# Nanobody variants against the Nannocystis SpoOM protein

Target, SpoOM from Nannocystis (possibly a single domain): MSFIDRIKHAIVGNGEGIALRDLQTAVRAGEDLRGTLELVGGEHDVNLEGVLLRLDEERLIYDNPRHGDFDFWREAAAVTIPLGRSLAPGERLQVPVVLRLPPDLEPSATHRRYRVTAKLQASGRHPKASALVDVVA

Starting nanobody, numbered sequentially rather than by an antibody scheme: EVQLVESGGGVVQPGGSLRLSCAASGFTFSSALRYWYRQAAGIERELIASILPNGRANYVDSVKGRFTISRDNSENTMYLQMNSLRAEDTGLYYCAALTRRGDRYKFYWGQGTLVTVSS

Co-folded model of the target and the binder:
Amino acid sequence: MSFIDRIKHAIVGNGEGIALRDLQTAVRAGEDLRGTLELVGGEHDVNLEGVLLRLDEERLIYDNPRHGDFDFWREAAAVTIPLGRSLAPGERLQVPVVLRLPPDLEPSATHRRYRVTAKLQASGRHPKASALVDVVA
Amino acid sequence: EVQLVESGGGVVQPGGSLRLSCAASGFTFSSALRYWYRQAAGIERELIASILPNGRANYVDSVKGRFTISRDNSENTMYLQMNSLRAEDTGLYYCAALTRRGDRYKFYWGQGTLVTVSS
Repeated sequence: MSFIDRIKHAIVGNGEGIALRDLQTAVRAGEDLRGTLELVGGEHDVNLEGVLLRLDEERLIYDNPRHGDFDFWREAAAVTIPLGRSLAPGERLQVPVVLRLPPDLEPSATHRRYRVTAKLQASGRHPKASALVDVVA
Repeated sequence: EVQLVESGGGVVQPGGSLRLSCAASGFTFSSALRYWYRQAAGIERELIASILPNGRANYVDSVKGRFTISRDNSENTMYLQMNSLRAEDTGLYYCAALTRRGDRYKFYWGQGTLVTVSS
């Protein structure tokens, strides 16, 4: 089983940070995408409402052929985990999360990719972390 | 139908211990992500502990070393052992689960059990 131990840690301003850990790099349609969120306190106490975990399908844009950029196509799956608490400066919190991939999801291809995003719903800023996920046949 | 029922709350003196239970029905608890929350008066419910299907647990700093989450998958039950209780631990304690219902995971709450830590 292939894992990403830590994806880019997103910290915004002097606020809190979020990272995806232990995320599967490949998953089949109709199966679960599991991972752990790591939350880190900033310089001050911050109230956390929750975290949104979302899998998005992105598709290749052809209107600028110099750049094969992908753009949002649709939300494939989402879940919100309530937190309802503050993080103290430097405090770390791990929250396990899971998404079910729709059984009819098309596999990753040269023109179709999938991105999982974790967005921290905090007062003020909303740091986020994301990673590509290979949807296999 | 999915149900989570907490029990084991009560009145205890500072420094004392309580063991909370969460019995699940209508789904297989062992495949769910499972959580404990608490709610003090005038405050939103806050996450305090979680446990993975493999038994690995995570805690917020305020309860680390004092609280232990565990499970008994054969009884479809989760526990919270609370030691060295303090007045600030007073509140309603909720179990919660993220479990599969059809094609999606859904988040479910219990009704809560009251813990009062007072002299």

All structures and binding outcomes described here were computed, not measured.

## L33V

The L33V swap in CDR1 scored far below the starting design, which served as the first incumbent. Binder Leu33 had rested against Pro96, Val97 and Val98, a hydrophobic stretch of target strand. The mutant could not be placed reliably on the target, so its contacts were unknown. Valine is shorter than leucine and branches closer to the backbone, and it may have failed to reach this surface.

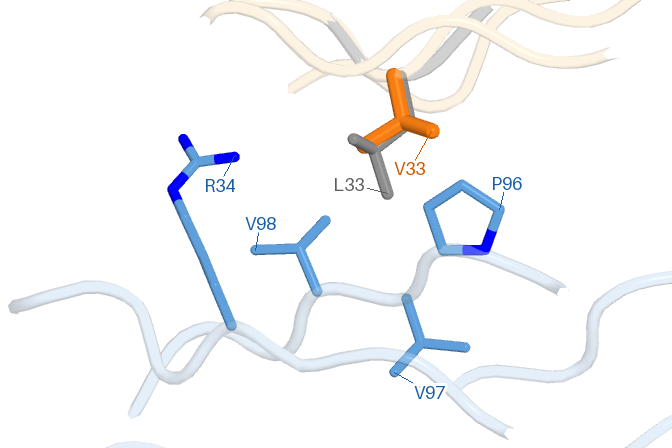
L33V beside target Arg34, Pro96, Val97 and Val98, with the old side chain in gray, the new one in orange and target residues in blue. The close-ups each come from a single predicted structure, whose polar contacts are dashed; a bond that most other predictions lack is treated as absent in the text.

## L98V

L98V, in CDR3, brought a large predicted loss. In the incumbent, Leu98 lay against target Val79, Ile81 and Val98, bridging nonpolar side chains from separate strand segments. No dependable complex emerged with valine, whose shorter reach plausibly left this patch poorly covered.

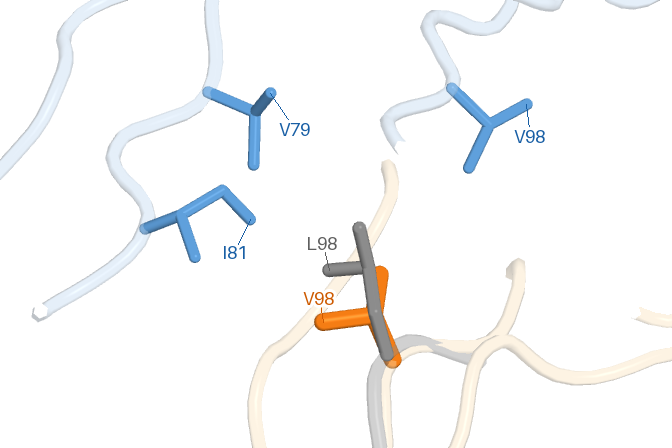
L98V laid onto the incumbent's pose, with target Val79, Ile81 and Val98.

## R100F, Y105R and F107M

Together, the CDR3 swaps R100F, Y105R and F107M were predicted to diminish binding sharply. Binder Arg100 had sat against the like-charged target Arg100, and binder Phe107 against target Pro82. Binder Tyr105 had hydrogen-bonded to target Asp32 while covering target Val98, Leu99 and Arg100.

The mutant had no trustworthy binding mode. Any relief of charge repulsion was apparently outweighed, but the loss could not be assigned to an individual swap.

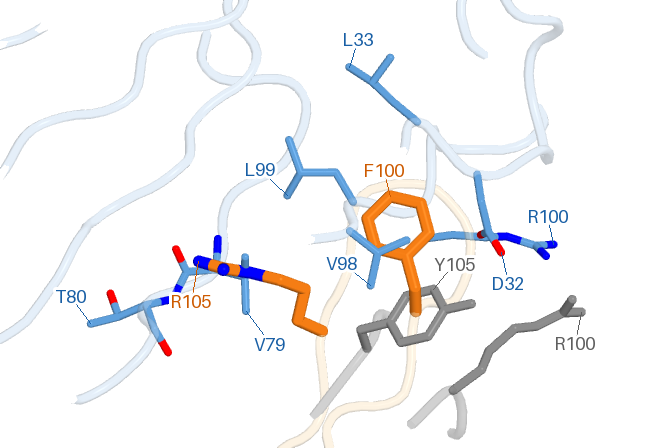
Y105R and R100F laid onto the incumbent's pose, with target residues including Asp32, Val98, Leu99 and Arg100.

## Y35V

The CDR1 mutant Y35V fell far below the incumbent. Binder Tyr35 had both leaned on target Pro96 and hydrogen-bonded to its backbone. Valine has neither the broad ring nor the hydroxyl needed for that double role, which may explain why the model found no convincing placement for the nanobody.

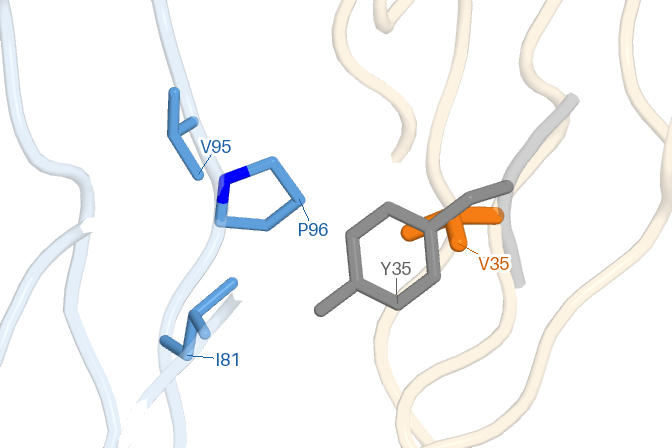
Y35V with target Ile81, Val95 and Pro96.

## L33F

A large predicted loss followed L33F. Leucine's contacts with target Pro96, Val97 and Val98 gave way to a complex too uncertain to interpret. Because phenylalanine is also nonpolar, the result suggested that hydrophobicity alone was insufficient at binder position 33 and that shape mattered as well.

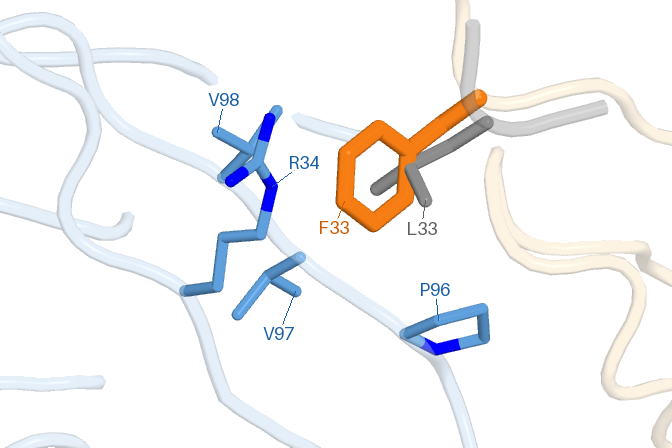
L33F with target Arg34 and Pro96 through Val98.

## L52I

L52I, in CDR2, was predicted to boost binding, and the mutant became the incumbent. Binder residue 52 lay against target Pro96 both before and after the swap, so the contacts did not explain the gain. Isoleucine has the same volume as leucine with its branch nearer the backbone, and it may have fitted the proline ring more closely or steadied the loop.

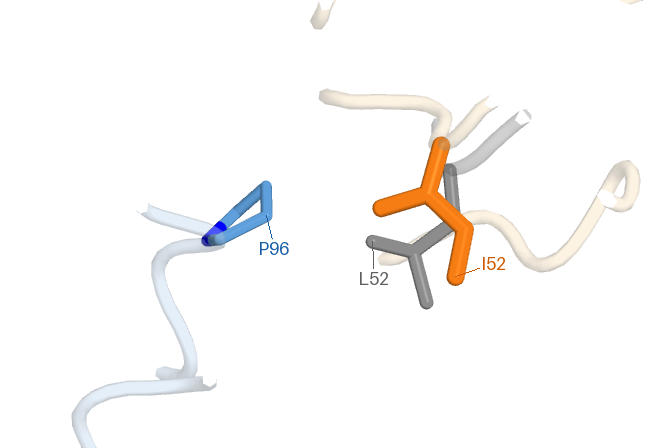
L52I beside target Pro96.

## Y35W

Y35W scored far below the new incumbent. There, binder Tyr35 touched target Ile81 and Pro96 and hydrogen-bonded to the Pro96 backbone, whereas the tryptophan mutant yielded no reliable arrangement. Tryptophan can donate a hydrogen bond, but from a different position on a bulkier ring. Taken with Y35V, this suggested that the site depended on tyrosine's particular size and donor geometry.

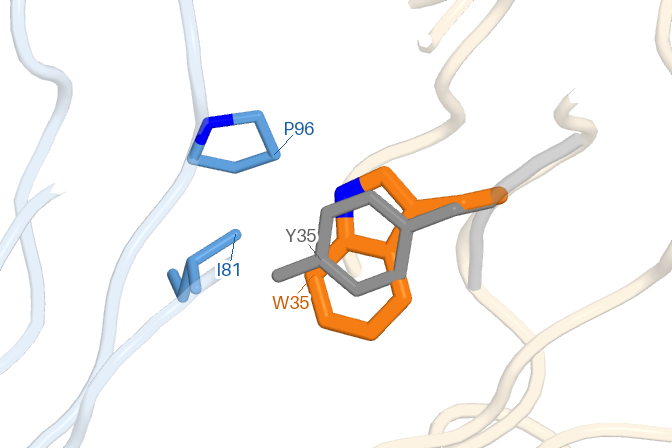
Y35W laid onto the incumbent's pose, with target Ile81 and Pro96.

## N58L

The CDR2 swap N58L left predicted binding essentially unchanged and was not carried forward. Binder Asn58 had contacted target Gln94, and leucine reached target Pro96 as well.

Elsewhere, binder Ser31 gained a backbone hydrogen bond with target Arg34, binder Glu44 met target Gly84, and binder Asp61 no longer had its charge close to target Glu91. In exchange, binder Arg56 lost a hydrogen bond to target Thr36, and binder Val60 lost contact with target Arg85. These shifts may have roughly cancelled.

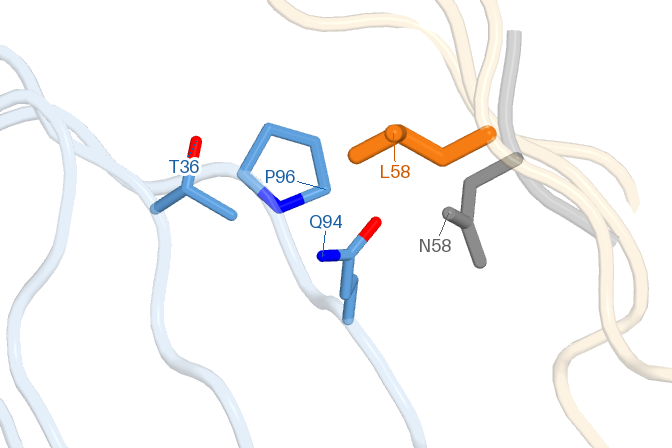
N58L with target Thr36, Gln94 and Pro96.

## Y105R

On its own, Y105R produced a large predicted loss. The incumbent's Tyr105 hydrogen-bonded to target Asp32 and Arg34 and lay across target Val98, Leu99 and Arg100. With arginine, the nanobody's position was unresolved. Although arginine could in principle pair with the aspartate, it removed the aromatic ring and would bring positive charge near the target's arginines, and either change could have been costly.

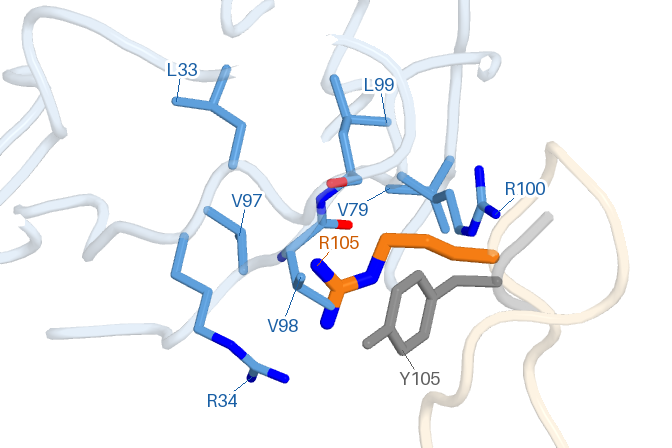
Y105R laid onto the incumbent's pose, with target residues including Arg34, Val98, Leu99 and Arg100.

## L33Y

The L33Y mutant scored below the incumbent. Tyrosine kept leucine's contacts with target Pro96, Val97 and Val98, but other interactions disappeared. Binder Tyr35 lost target Ile81, while binder Arg56 and Tyr105 lost their hydrogen bonds to target Thr36 and Arg34, respectively.

The larger ring may have been accommodated at the expense of the surrounding fit. The contacts did not show why the loss was milder than for phenylalanine, which had been tested before L52I was adopted.

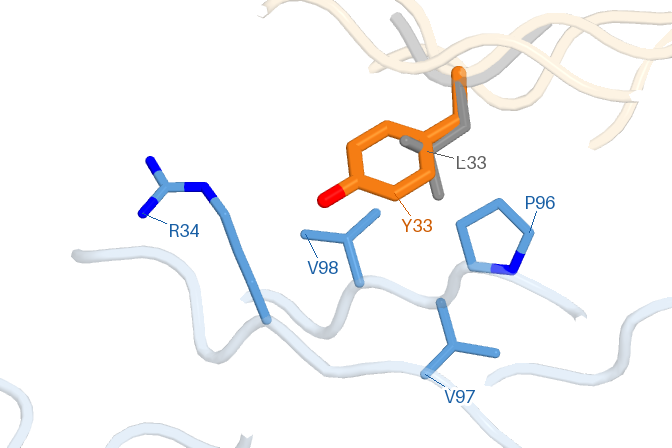
L33Y with target Arg34, Pro96, Val97 and Val98.

## Y105F

Y105F was predicted to diminish binding. Phenylalanine still lay against target Asp32, Val98, Leu99 and Arg100, but the hydrogen bonds to target Asp32 and Arg34 were gone. A new salt bridge between binder Arg100 and target Asp32 did not make up the difference. Since this swap removed only a hydroxyl, it implied that tyrosine's polar tip contributed beyond the packing of its ring.

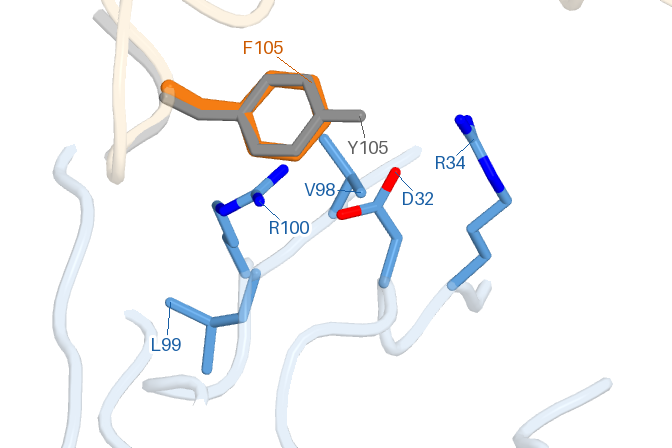
Y105F with target Asp32, Arg34 and Val98 through Arg100.

## D103G

D103G, in CDR3, scored about level with the incumbent, which was retained. Binder Asp103 had formed a salt bridge with target Arg100, a residue that glycine only grazed. Binder Tyr35 also lost its contact with target Ile81. The bridge therefore seemed to contribute little overall, as is common when water competes for both charges.

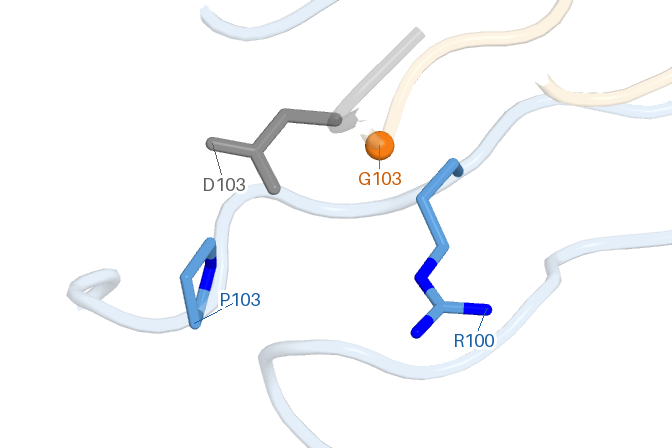
D103G with target Arg100 and Pro103.

## S50V, N58T and Y105W

Combining S50V, N58T and Y105W led to a steep predicted loss. In the incumbent, Ser50 touched target Pro96, Asn58 touched target Gln94, and Tyr105 made its hydrogen bonds to target Asp32 and Arg34. The mutant could not be positioned with any certainty. Branched side chains might have crowded CDR2, and tryptophan could not have reproduced the tyrosine hydroxyl, but these effects were not separated.

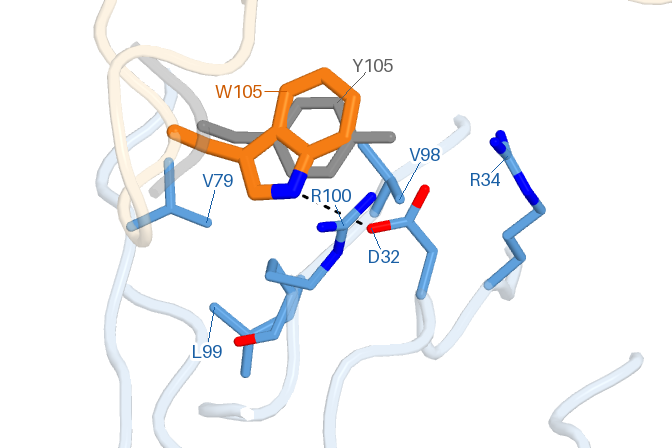
Y105W with target Asp32, Arg34, Val79 and Val98 through Arg100.

## L98I

The L98I mutant scored far below the incumbent. Binder Leu98 had fitted against target Val79, Ile81 and Val98, and no credible complex was obtained with its isomer. Because volume was conserved, lost bulk could not account for both this result and L98V. Isoleucine and valine both branch at the beta carbon, which may have compromised their reach or the conformation of CDR3.

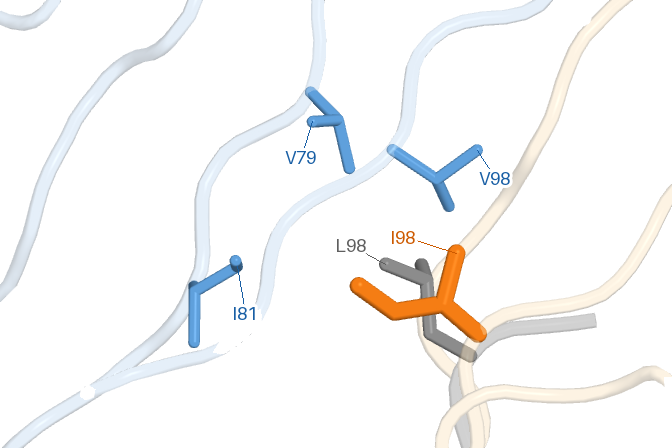
L98I with target Val79, Ile81 and Val98.

## P53D

P53D, in CDR2, gave a predicted gain and joined L52I in the incumbent. Binder Pro53 had only brushed target Arg34, and aspartate made no persistent target contact. The new interaction was elsewhere, a salt bridge between binder framework Glu46 and target Arg85. Added negative charge may have suited this arginine-rich face of the target, although the local contacts offered no direct explanation.

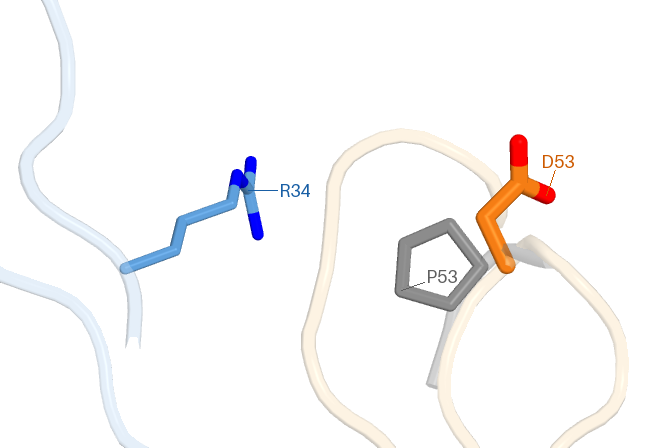
P53D near target Arg34.

## Y105E

Y105E was predicted to diminish binding severely. Binder Tyr105 had still been hydrogen-bonded to target Asp32 and Arg34, with its ring over target Val98 through Arg100, and the mutant gave no interpretable interface. Glutamate lacks that ring and might also repel the aspartate. With both arginine and glutamate faring badly here, loss of the aromatic surface and hydroxyl was a likelier common cause than the sign of the charge.

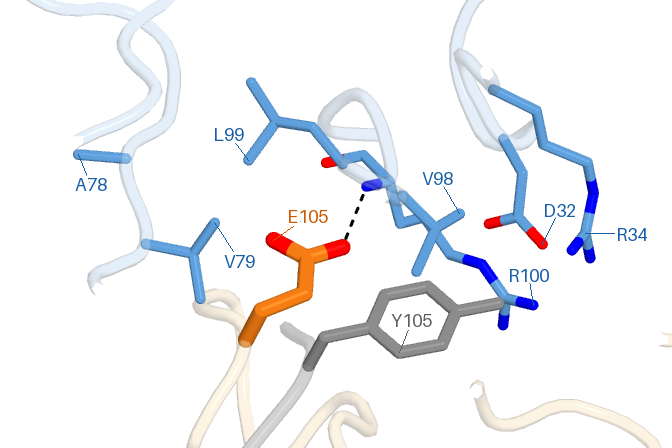
Y105E with target residues including Asp32, Arg34, Val98, Leu99 and Arg100.

## R34M, D53P and N54S

The mutant carrying R34M, D53P and N54S scored above the incumbent and replaced it. Binder positions 34 in CDR1 and 54 in CDR2 had no lasting target contact before or after. The restored Pro53 again skimmed target Arg34, binder Leu98 lost contact with target Val79, and the salt bridge from binder Glu46 to target Arg85 persisted without Asp53.

These contacts did not account for the gain. Removing binder Arg34 might have eased long-range repulsion, or the swaps might have altered loop shape, but none could be credited individually.

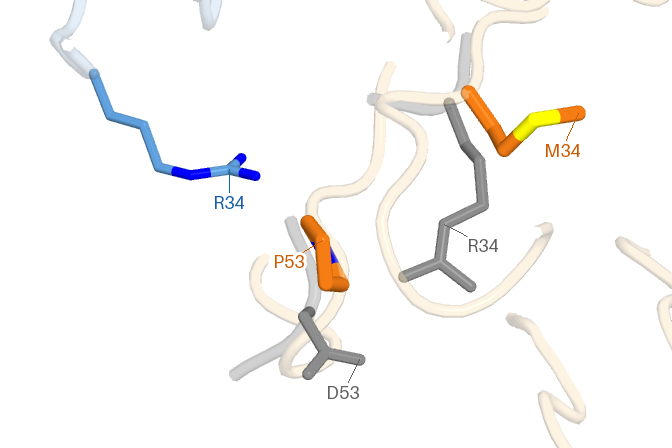
The binder swaps D53P and R34M, with target Arg34.

## L33M, N58Y and Y105N

A predicted loss resulted from L33M, N58Y and Y105N together. Binder Met33 kept leucine's contacts and added target Arg34, while binder Tyr58 reached target Pro96 as well as Gln94. Binder Asn105 touched target Val79, Leu99 and Arg100 and hydrogen-bonded to the backbone of that arginine. However, it gave up target Val98 and the hydrogen bonds to target Asp32 and Arg34.

Elsewhere, binder Leu98 regained target Val79, but binder Tyr35 no longer rested on target Pro96, and binder Glu46 lost both its packing and its salt bridge with target Arg85. The new contacts seemed to be worth less than those surrendered, though no single swap could be blamed.

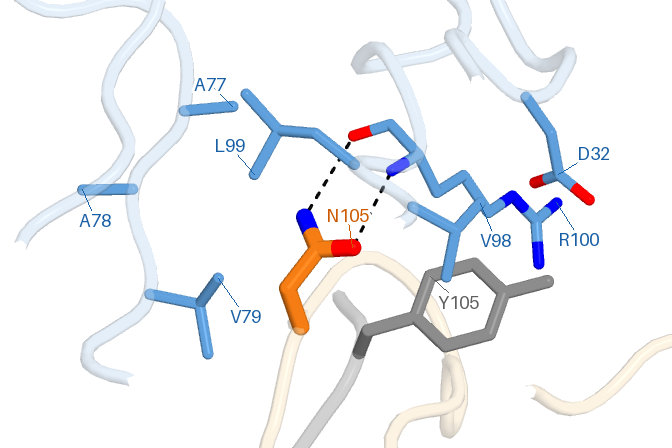
Y105N with target residues including Asp32, Val79, Val98, Leu99 and Arg100.

## The design carrying R34M, L52I and N54S

The best design overall differed from the start by R34M, L52I and N54S, with position 53 back at proline. It scored far above the starting nanobody, and its interface was predicted with confidence.

Final sequence: EVQLVESGGGVVQPGGSLRLSCAASGFTFSSALMYWYRQAAGIERELIASIIPSGRANYVDSVKGRFTISRDNSENTMYLQMNSLRAEDTGLYYCAALTRRGDRYKFYWGQGTLVTVSS

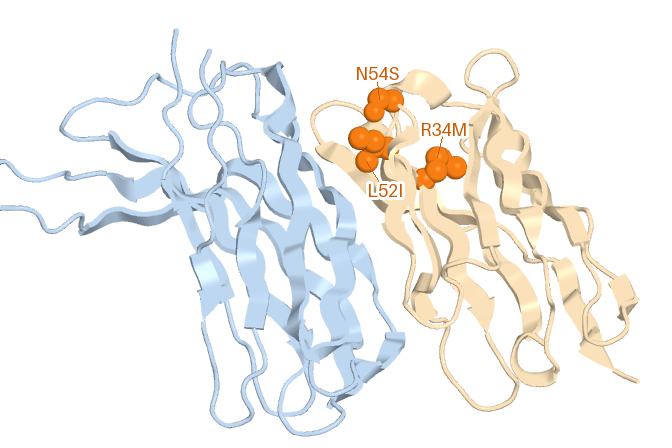
The whole final complex, with the target in pale blue, the binder in pale orange and side chains that differ from the start as orange spheres.

## What the predictions favored

The predictions favored close coverage of the target's hydrophobic strand surface around Ile81 and Pro96 through Val98. Binder positions 33 and 98 did best with leucine. Positions 35 and 105 did best with tyrosine, whose ring supplied packing while its hydroxyl reached a polar partner: the target Pro96 backbone for Tyr35, and target Asp32 and Arg34 for Tyr105. Isoleucine was preferred over leucine at binder position 52, the reverse of position 98, so even isomers had to be judged site by site.

The nanobody framework completed the modelled interface, although it was not varied. Its Tyr37 and Trp109 joined CDR3 Phe107 around target Pro82, its Leu47 made a backbone hydrogen bond with target Leu83, and its Glu46 paired with target Arg85. Binder position 58 tolerated leucine and position 103 tolerated glycine, while Met34 and Ser54, off the contact surface, were favored in combination with Pro53.

The swaps to avoid, on these predictions, were valine or aromatic rings at binder position 33, beta-branched residues at 98, and valine or tryptophan at 35. At 105, removing the hydroxyl was unfavorable, and replacing tyrosine with a charged side chain was much more so.